Q: What chemical problem does this site on a dienelactone hydrolase domain-containing protein from the Terrabacteria group pose?

A: It sets greasy methionine, leucine and phenylalanine side chains alongside polar loops bearing asparagine, histidine and aspartate. A binder must cover the former without burying the latter's polar groups unpaired. All structures and binding changes here are computed, with no measurement to confirm them.

Q: The target is: MQHTAKVAVMGYCMGGALTVLAAVHVSELDAAVCWYGVPPEAAGDTSTIAIPFQGHFALNDAFFPIDQADALEAKLEAGNVTYECYRYEAQHAFGNENNDIYDPVATQQAWERSLAFLSTHLLANPTANP

The starting binder, a nanobody, is: QVKLEESGGGSVQTGGSLRLTCAASGRTSDLSFMGWFRQAPGKEREFVSGILLLFGITGYADSVKGRFTISRDNAKNTVDLQMNSLKPEDTAIYYCAADEDDDGYDSYDYIAYWGQGTQVTVSS

Predicted structure:
């Protein structure tokens, strides 16, 4: 067997911020997907991320202003990280269907992109295909 | 359980300032969010400002940016909202809010606990 099962991490809000940090600090991960969270720059150097990373950010985010996502993307670019960063005309927690902020269009797009990304980077598992 | 108690509301003229305080008591160690919402007559409750407690990340609604400042005293489990340059449209009942989310990434209902609210009235 040349391949083992691949592992990804995915998170939202503070969990998204923690997902970015996991991508920096946890060498056992194979991919990371972050929704609307950015950790403080002092918590880790995101240019050192060595796994595929996908981010989904809200243009009108009251907690994570979009310039933080811009700074994160600049770090990923500087580190030659394999990454995708998407921006949505939406607010923080746009994926929370129990909130007036919920944006079903942005959520559907982000979810489809998350699934496609994970399929691409986790399909090397010879015993599993999803 | 967590209890939230607001104080500091009142009446001021346009351009004035008020400072709201929210004190949290009970099982506060699991809180991940504290903040403020407001509800004006005939309108829906809206986010004003909050703190994501893990890294102390503050957030503000666009309508209050630059005028309101949120701060936290971890030792006392209190969150203050300093409201400057108040406008008549800031008139509302202000509610303290807290969310006791676990470390999970699946909670989209970020408001588990509410205070009773404190009235802020800004006259022209």
């Amino acid at each position: 067997m040349q391949h083992t099962a691949k592992v990804a991490v995915m998170g939202y809000c503070m969990g998204g911020a923690l997902t970015v940090l996991a991508a920096v600090h946890v060498s056992e991960l194979d991919a990371a997907v972050c929704w609307y969270g950015v950790p403080p720059e002092a918590a880790g150097d995101t240019s050192t991320i060595a796994i595929p990373f996908q981010g989904h950010f809200a243009l009108n985010d009251a907690f994570f202003p979009i310039d933080q996502a811009d700074a994160l993307e600049a770090k990923l670019e500087a580190g030659n990280v394999t990454y995708e960063c998407y921006r949505y005309e939406a607010q923080h927690a746009f994926g929370n269907e129990n909130n007036d902020i919920y944006d079903p269009v942005a959520t559907q797009q982000a979810w489809e992109r998350s699934l496609a990304f994970l399929s691409t980077h986790l399909l090397a598992n010879p015993t599993a295909n999803p | 359980q967590v209890k939230l108690e607001e104080s500091g509301g009142g009446s001021v003229q346009t351009g004035g300032s008020l400072r709201l305080t929210c004190a949290a008591s009970g099982r506060t160690s699991d809180l991940s969010f504290m903040g403020w919402f407001r509800q004006a007559p005939g309108k829906e409750r809206e986010f004003v400002s909050g703190i994501l407690l893990l890294f102390g990340i503050t957030g503000y609604a666009d309508s209050v940016k630059g005028r309101f400042t949120i701060s936290r005293d971890n030792a006392k489990n209190t969150v203050d909202l300093q409201m400057n340059s108040l406008k008549p449209e800031d008139t509302a009942i202000y509610y303290c809010a807290a969310d006791e989310d676990d470390d999970g990434y699946d909670s989209y209902d970020y408001i588990a606990y509410w205070g009773q609210g404190t009235q802020v009235t800004v006259s022209s």

Numbering is sequential along each chain, with no antibody scheme. Where do they meet?

A: The binder's CDR2 loop covers target Met14, Leu18, Phe63 and Phe64, while framework Tyr60 forms a backbone hydrogen bond with target Ala62. Each variant mutates the incumbent, the best binder so far.

Q: Isoleucine 57 to leucine comes with tyrosine 110 to phenylalanine. In CDR2, Ile57 touches target Met14, Phe63 and Phe64; in CDR3, Tyr110 touches target Asn99. Would these mutations disrupt binding?

A: Yes, severely, the prediction says. No reliable docked arrangement emerges, so neither the shifted branch nor the missing hydroxyl can be singled out.

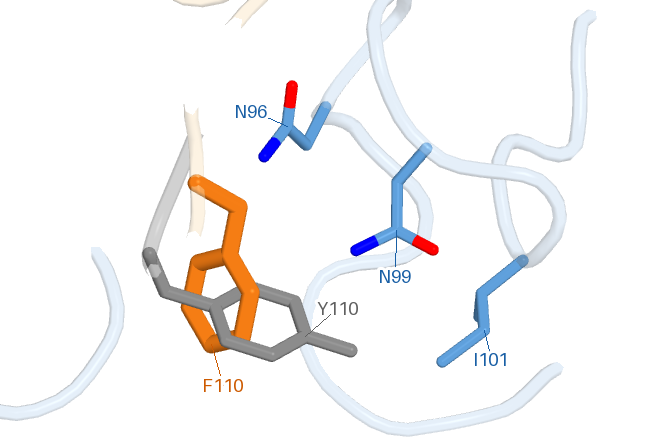
Tyrosine 110 to phenylalanine, overlaid on the earlier pose near target Asn96, Asn99 and Ile101, with the old side chain gray, the new orange and target residues blue. Throughout, dashed lines are the polar contacts of just the one model drawn; the text counts only contacts that most of the models share.

Q: Phe55 in CDR2 rests on target Met14, Leu21 and Pro40. Following phenylalanine 55 to tyrosine and tyrosine 110 to glutamine, how does the variant compare?

A: It is predicted to bind worse, and its placement is uncertain. A hydroxyl may suit that greasy patch poorly, or the ring at 110 may be missed.

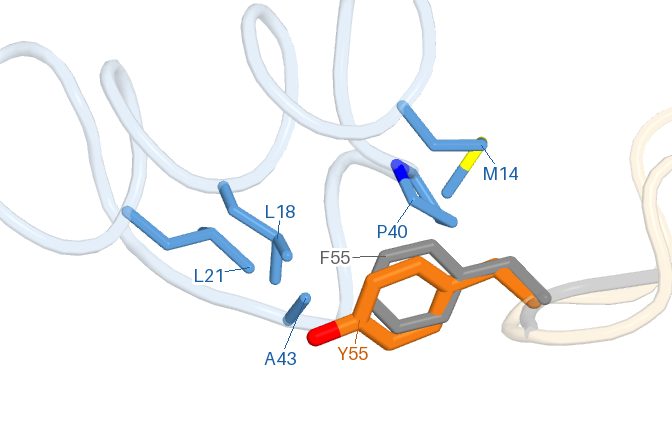
Phenylalanine 55 to tyrosine, with target Met14, Leu21 and Pro40.

Q: Gain, loss or no change from aspartate 103 to glutamate and aspartate 106 to serine? Neither CDR3 aspartate holds a steady contact.

A: A predicted gain, making this the incumbent. Glu103 lies against target Cys13 and Ala93 and hydrogen-bonds to Tyr36, Asn96 and, through a backbone link, Asn99. Ser106 hydrogen-bonds to target Asn99 and touches Ile101, while binder Asp102 now bonds to the target's Met14 backbone. Glutamate's extra carbon plausibly supplies the reach, though serine may contribute too.

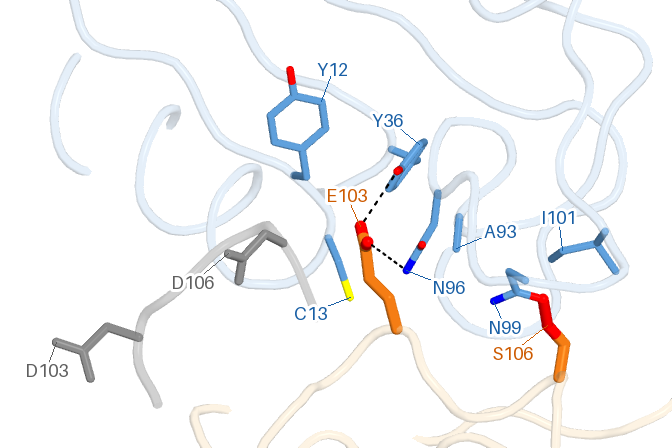
Aspartate 103 to glutamate and aspartate 106 to serine, overlaid on the new pose by target Tyr36, Asn96 and Asn99.

Q: Suppose someone combines phenylalanine 55 to tyrosine with aspartate 102 to proline. Phe55 now also touches target Ala17 and Leu18, and Asp102 sits against target Cys13 and Met14. An upgrade?

A: No, a predicted downgrade. Tyr55 keeps only target Met14 and Leu18, and Pro102 has no lasting contact. Both the shrunken packing and the lost hydrogen bond could matter.

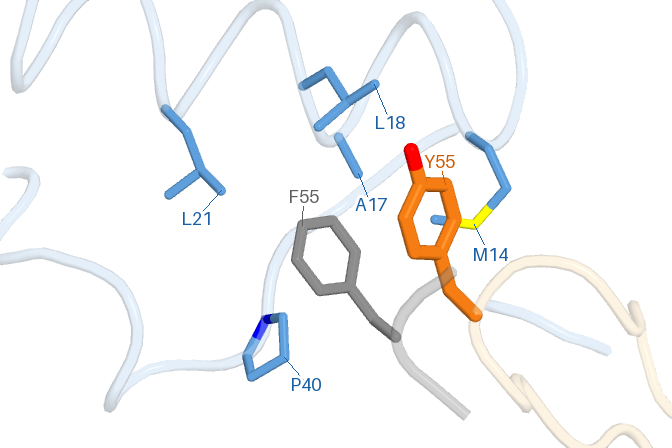
Phenylalanine 55 to tyrosine, with target Met14, Ala17, Leu18, Leu21 and Pro40.

Q: Gly50 in CDR2 grazes target Phe63, and Ser106 engages target Asn99 and Ile101. Tell me if glycine 50 to alanine with serine 106 to lysine compromises binding.

A: Yes, in the prediction it does. Ala50 settles against target Phe63, but Lys106 merely brushes Ala62, Gln91 and Asn99. The hydrogen bonds from Ser106 and Asp102 disappear, suggesting that CDR3 is unsettled.

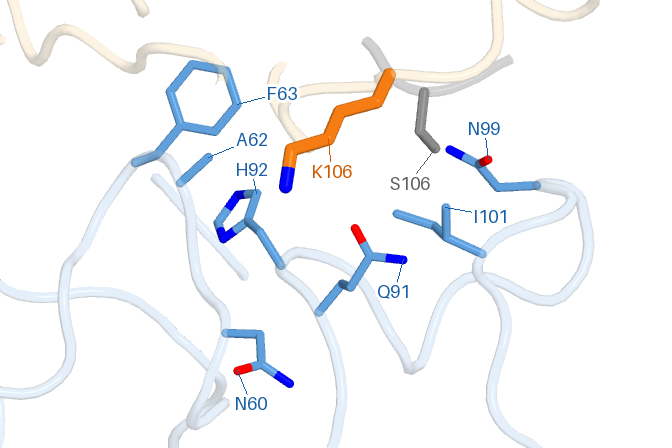
Serine 106 to lysine, with target Ala62, Gln91, Asn99 and Ile101.

Q: Glu103 holds its polar network, and Tyr105 in CDR3 touches target Phe63, His92 and Ile101. Predict the consequence of glutamate 103 to tyrosine plus tyrosine 105 to phenylalanine.

A: Much weaker engagement is expected. Tyr103 retains only packing on target Asn96, and Phe105 lets go of Ile101. A bulky ring probably cannot reproduce the carboxylate's hydrogen bonds.

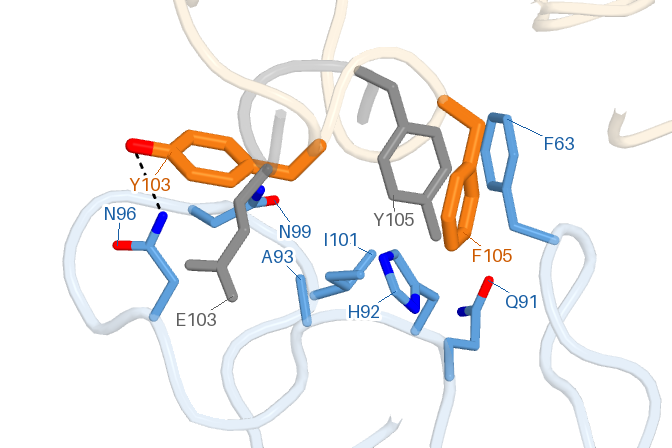
Glutamate 103 to tyrosine and tyrosine 105 to phenylalanine, with target Phe63, His92 and Asn96.

Q: Ile57 still touches target Met14, Phe63 and Phe64, while Gly104 in CDR3 has no stable partner. Would isoleucine 57 to threonine with glycine 104 to arginine disrupt binding?

A: No, predicted binding improves, and both carry forward. Thr57 keeps the target's phenylalanines but leaves Met14, and Arg104 skims target Asn98 and Asn99. These contacts do not explain the gain.

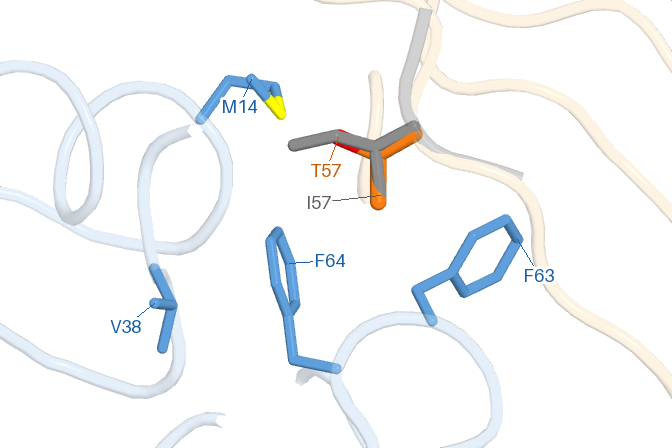
Isoleucine 57 to threonine, with target Met14, Phe63 and Phe64.

Q: Thr57 rests on those phenylalanines, and Tyr105 touches target Phe63 and His92, hydrogen-bonding to the latter's backbone. Following threonine 57 to isoleucine and tyrosine 105 to asparagine, how does the variant compare?

A: It binds far worse in the model. Ile57 regains target Met14, but Asn105 loses its hold, and binder Glu103 and Ser106 shed contacts. Since earlier incumbents carried Ile57, the missing ring is the likelier cause.

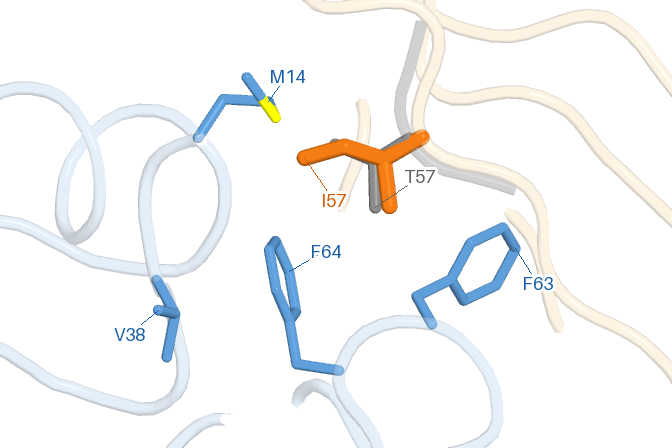
Threonine 57 to isoleucine, with target Met14, Phe63 and Phe64.

Q: Leu52 in CDR2 nestles against target Met14, Phe63 and Phe64; Ile111 in CDR3 has no steady contact. Gain, loss or no change from leucine 52 to phenylalanine with isoleucine 111 to leucine?

A: A predicted loss. Phe52 trades target Phe64 for Cys13, and Leu111 stays uninvolved. Binder Glu103 loses packing on target Cys13, Tyr36 and Ala93, so the larger ring may crowd it.

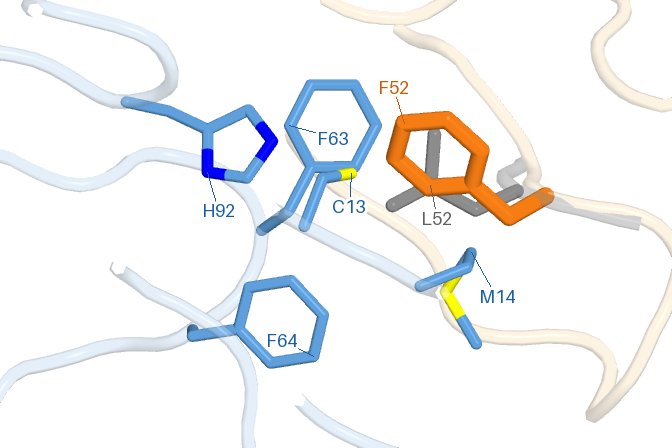
Leucine 52 to phenylalanine, with target Cys13, Met14, Phe63 and Phe64.

Q: Suppose someone swaps threonine 58 to isoleucine and glycine 59 to leucine, both CDR2 residues that graze target Ala62 and Phe63. An upgrade?

A: No, a large predicted downgrade, with no dependable pose. Bulk beside the binder's Tyr60 might obstruct its backbone pairing, but that is conjecture.

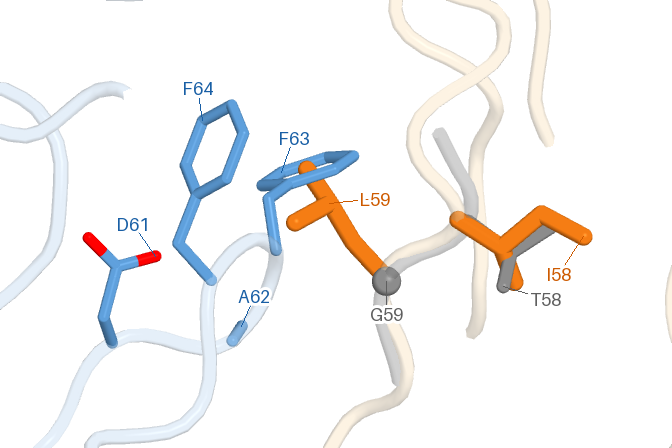
Threonine 58 to isoleucine and glycine 59 to leucine, overlaid on the earlier pose by target Ala62 and Phe63.

Q: Leu52 sits in its greasy cluster, and Asp102 bonds to the target's Met14 backbone. Tell me if leucine 52 to histidine with aspartate 102 to asparagine compromises binding.

A: Yes, heavily, by prediction, and the complex cannot be placed reliably. Histidine brings polarity among hydrophobic groups and asparagine removes a charge; either could be responsible.

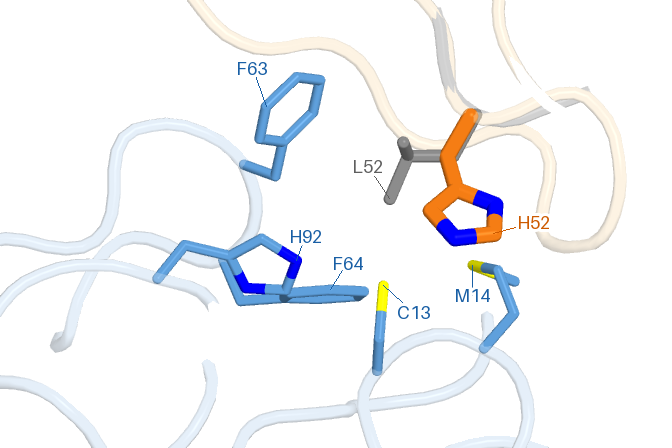
Leucine 52 to histidine, overlaid on the earlier pose by target Met14, Phe63 and Phe64.

Q: Predict the consequence of leucine 52 to alanine, in that same cluster, with tyrosine 110 to arginine. Tyr110 now leans on target Asn98.

A: Far weaker engagement is expected. Ala52 reaches only target Met14, while Arg110 keeps Asn98 and hydrogen-bonds to its backbone. Binder Phe55 loses target Met14, and Tyr105 loses its hydrogen bond. Alanine probably leaves the cluster underfilled.

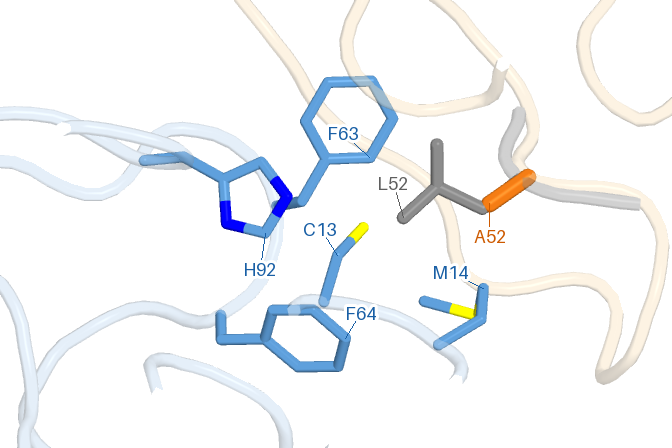
Leucine 52 to alanine, with target Met14, Phe63 and Phe64.

Q: Thr57 touches target Phe63 and Phe64, and Ser107 in CDR3 brushes target Asp100. Would threonine 57 to phenylalanine with serine 107 to lysine disrupt binding?

A: Yes, a steep drop is predicted. Phe57 leaves target Phe63 and lies against Met14, Pro39, Pro40 and Phe64. Lys107 rests on target Asp100 with no evident salt bridge. The ring may be too large for threonine's spot.

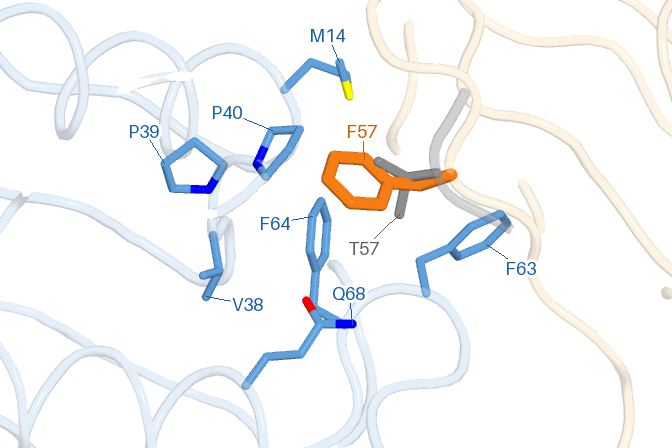
Threonine 57 to phenylalanine, with target Met14, Pro39, Pro40, Phe63 and Phe64.

Q: Tyr105 meets target Phe63 and His92, and Tyr110 meets target Asn98. Following tyrosine 105 to tryptophan and tyrosine 110 to arginine, how does the variant compare?

A: It is predicted to bind better and becomes the incumbent. Trp105 keeps tyrosine's contacts, including the backbone hydrogen bond, and adds target Gln91 and Ile101. Arg110 again bonds to the target's Asn98 backbone, though Ser106 loses its bond to target Asn99. The broader ring and the arginine may both help, which also points to Ala52 as the earlier liability.

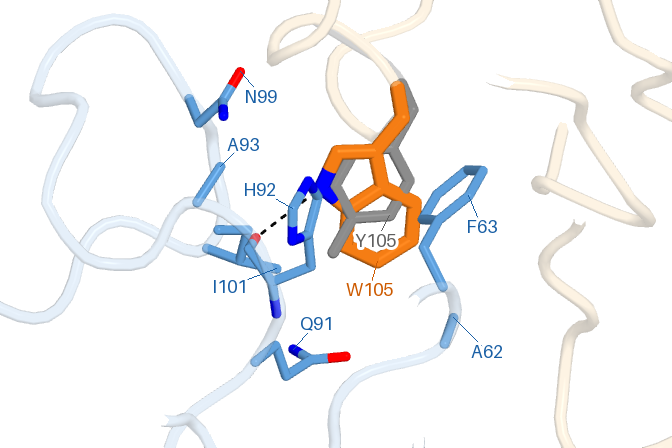
Tyrosine 105 to tryptophan, with target Phe63, Gln91, His92 and Ile101.

Q: Phe33 in CDR1 lightly touches target Phe63, as Thr58 does Ala62 and Phe63. Gain, loss or no change from phenylalanine 33 to lysine with threonine 58 to tyrosine?

A: A large predicted loss, without a trustworthy pose. Charge near the target's phenylalanine or bulk at 58 could be to blame.

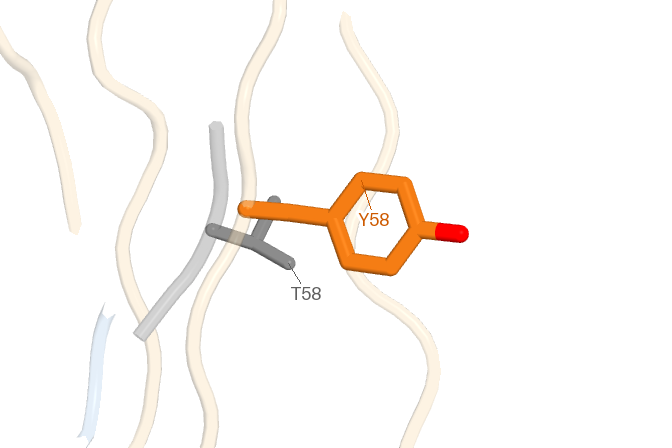
Threonine 58 to tyrosine, with no target residue near enough to draw.

Q: Suppose someone pairs serine 32 to lysine with phenylalanine 33 to tyrosine. Ser32, also in CDR1, has no regular partner. An upgrade?

A: No, more of a wash in the prediction, so the incumbent stays. Lys32 finds no partner and Tyr33 still grazes target Phe63, though Trp105 loses target Gln91. These positions seem peripheral enough to accept both changes.

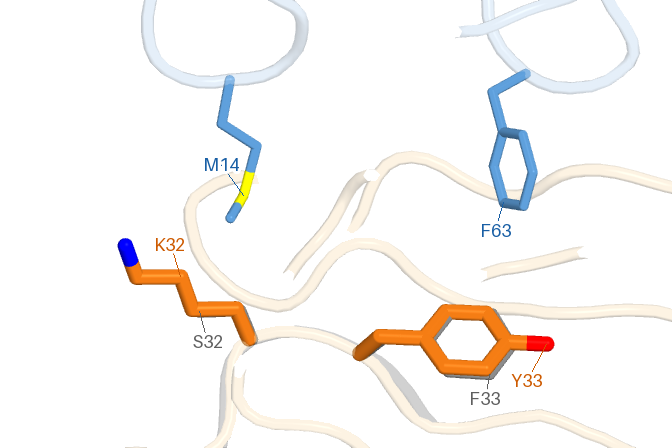
Serine 32 to lysine and phenylalanine 33 to tyrosine, with target Met14 and Phe63.

Q: Asp30 in CDR1 also lacks a steady contact. Tell me if aspartate 30 to glycine with phenylalanine 33 to tyrosine compromises binding.

A: No, predicted binding is intact, and the incumbent remains. Gly30 stays unengaged, Tyr33 rests on target Phe63, and Trp105 again loses target Gln91. The extra hydroxyl appears tolerated.

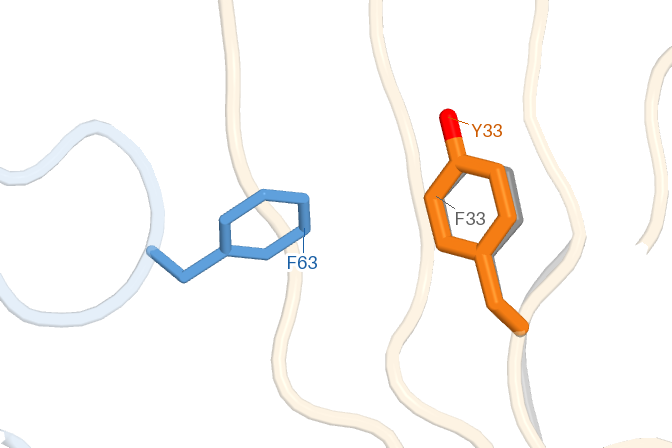
Phenylalanine 33 to tyrosine, with target Phe63.

Q: Thr58 skims target Ala62 and Phe63, and Ser107 now hydrogen-bonds to the target's Asp100 backbone. Predict the consequence of threonine 58 to methionine with serine 107 to aspartate.

A: Little change is expected, and neither mutation is kept. Met58 preserves the light contacts. Asp107 gives up the hydrogen bond and sits against the like-charged target Asp100, while Glu103 loses packing on target Asn96. The contacts do not explain why this costs so little.

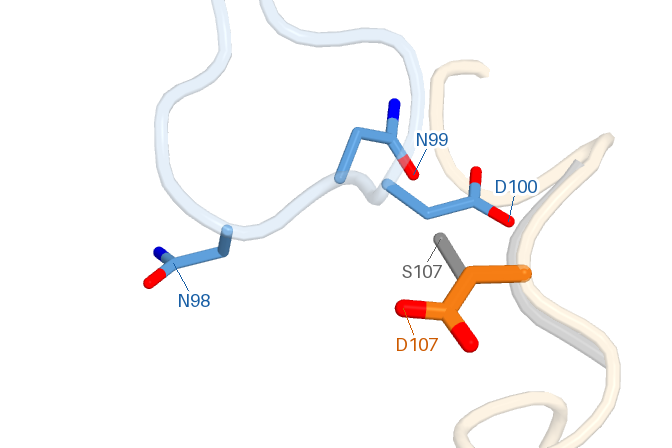
Serine 107 to aspartate, with target Asn98, Asn99 and Asp100.

Q: Which design is best overall?

A: The one carrying Thr57, Glu103, Arg104, Trp105, Ser106 and Arg110. It is predicted to bind far better than the start, with a confidently modelled interface: QVKLEESGGGSVQTGGSLRLTCAASGRTSDLSFMGWFRQAPGKEREFVSGILLLFGTTGYADSVKGRFTISRDNAKNTVDLQMNSLKPEDTAIYYCAADEDDERWSSYDRIAYWGQGTQVTVSS

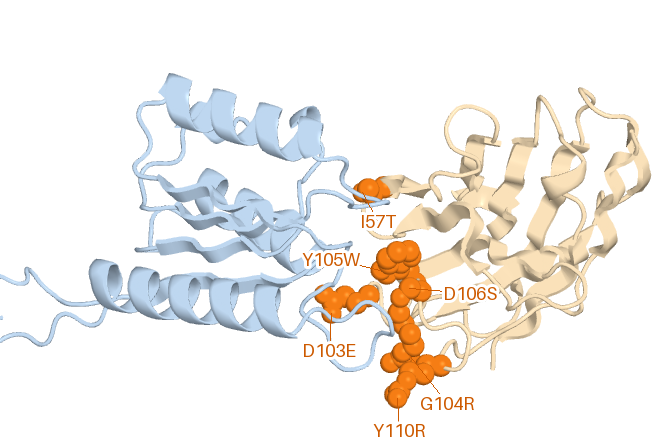
The final complex, target pale blue and binder pale orange, with side chains that differ from the start as orange spheres.

Q: What does this target want from a binder?

A: The predictions favor hydrophobic CDR2 side chains of the right size: Leu52, Leu54 and Phe55 over the target's Met14 patch, with compact Thr57 against Phe63 and Phe64. Beside them, binder Gly59 stays small and Tyr60 pairs with the target's Ala62 backbone.

In CDR3 they favor Asp102 at the target's Met14 backbone, a long carboxylate at 103 reaching target Tyr36 and Asn96, a large hydrogen-bonding aromatic at 105 against target His92, a small residue at 106, and arginine at 110 for the target's Asn98 backbone.

They disfavor resizing Leu52 or making it polar, tyrosine at 55, a ring at 57, replacing the acids at 102 and 103, and shrinking 105. Because the mutations come in pairs, each individual preference remains an inference.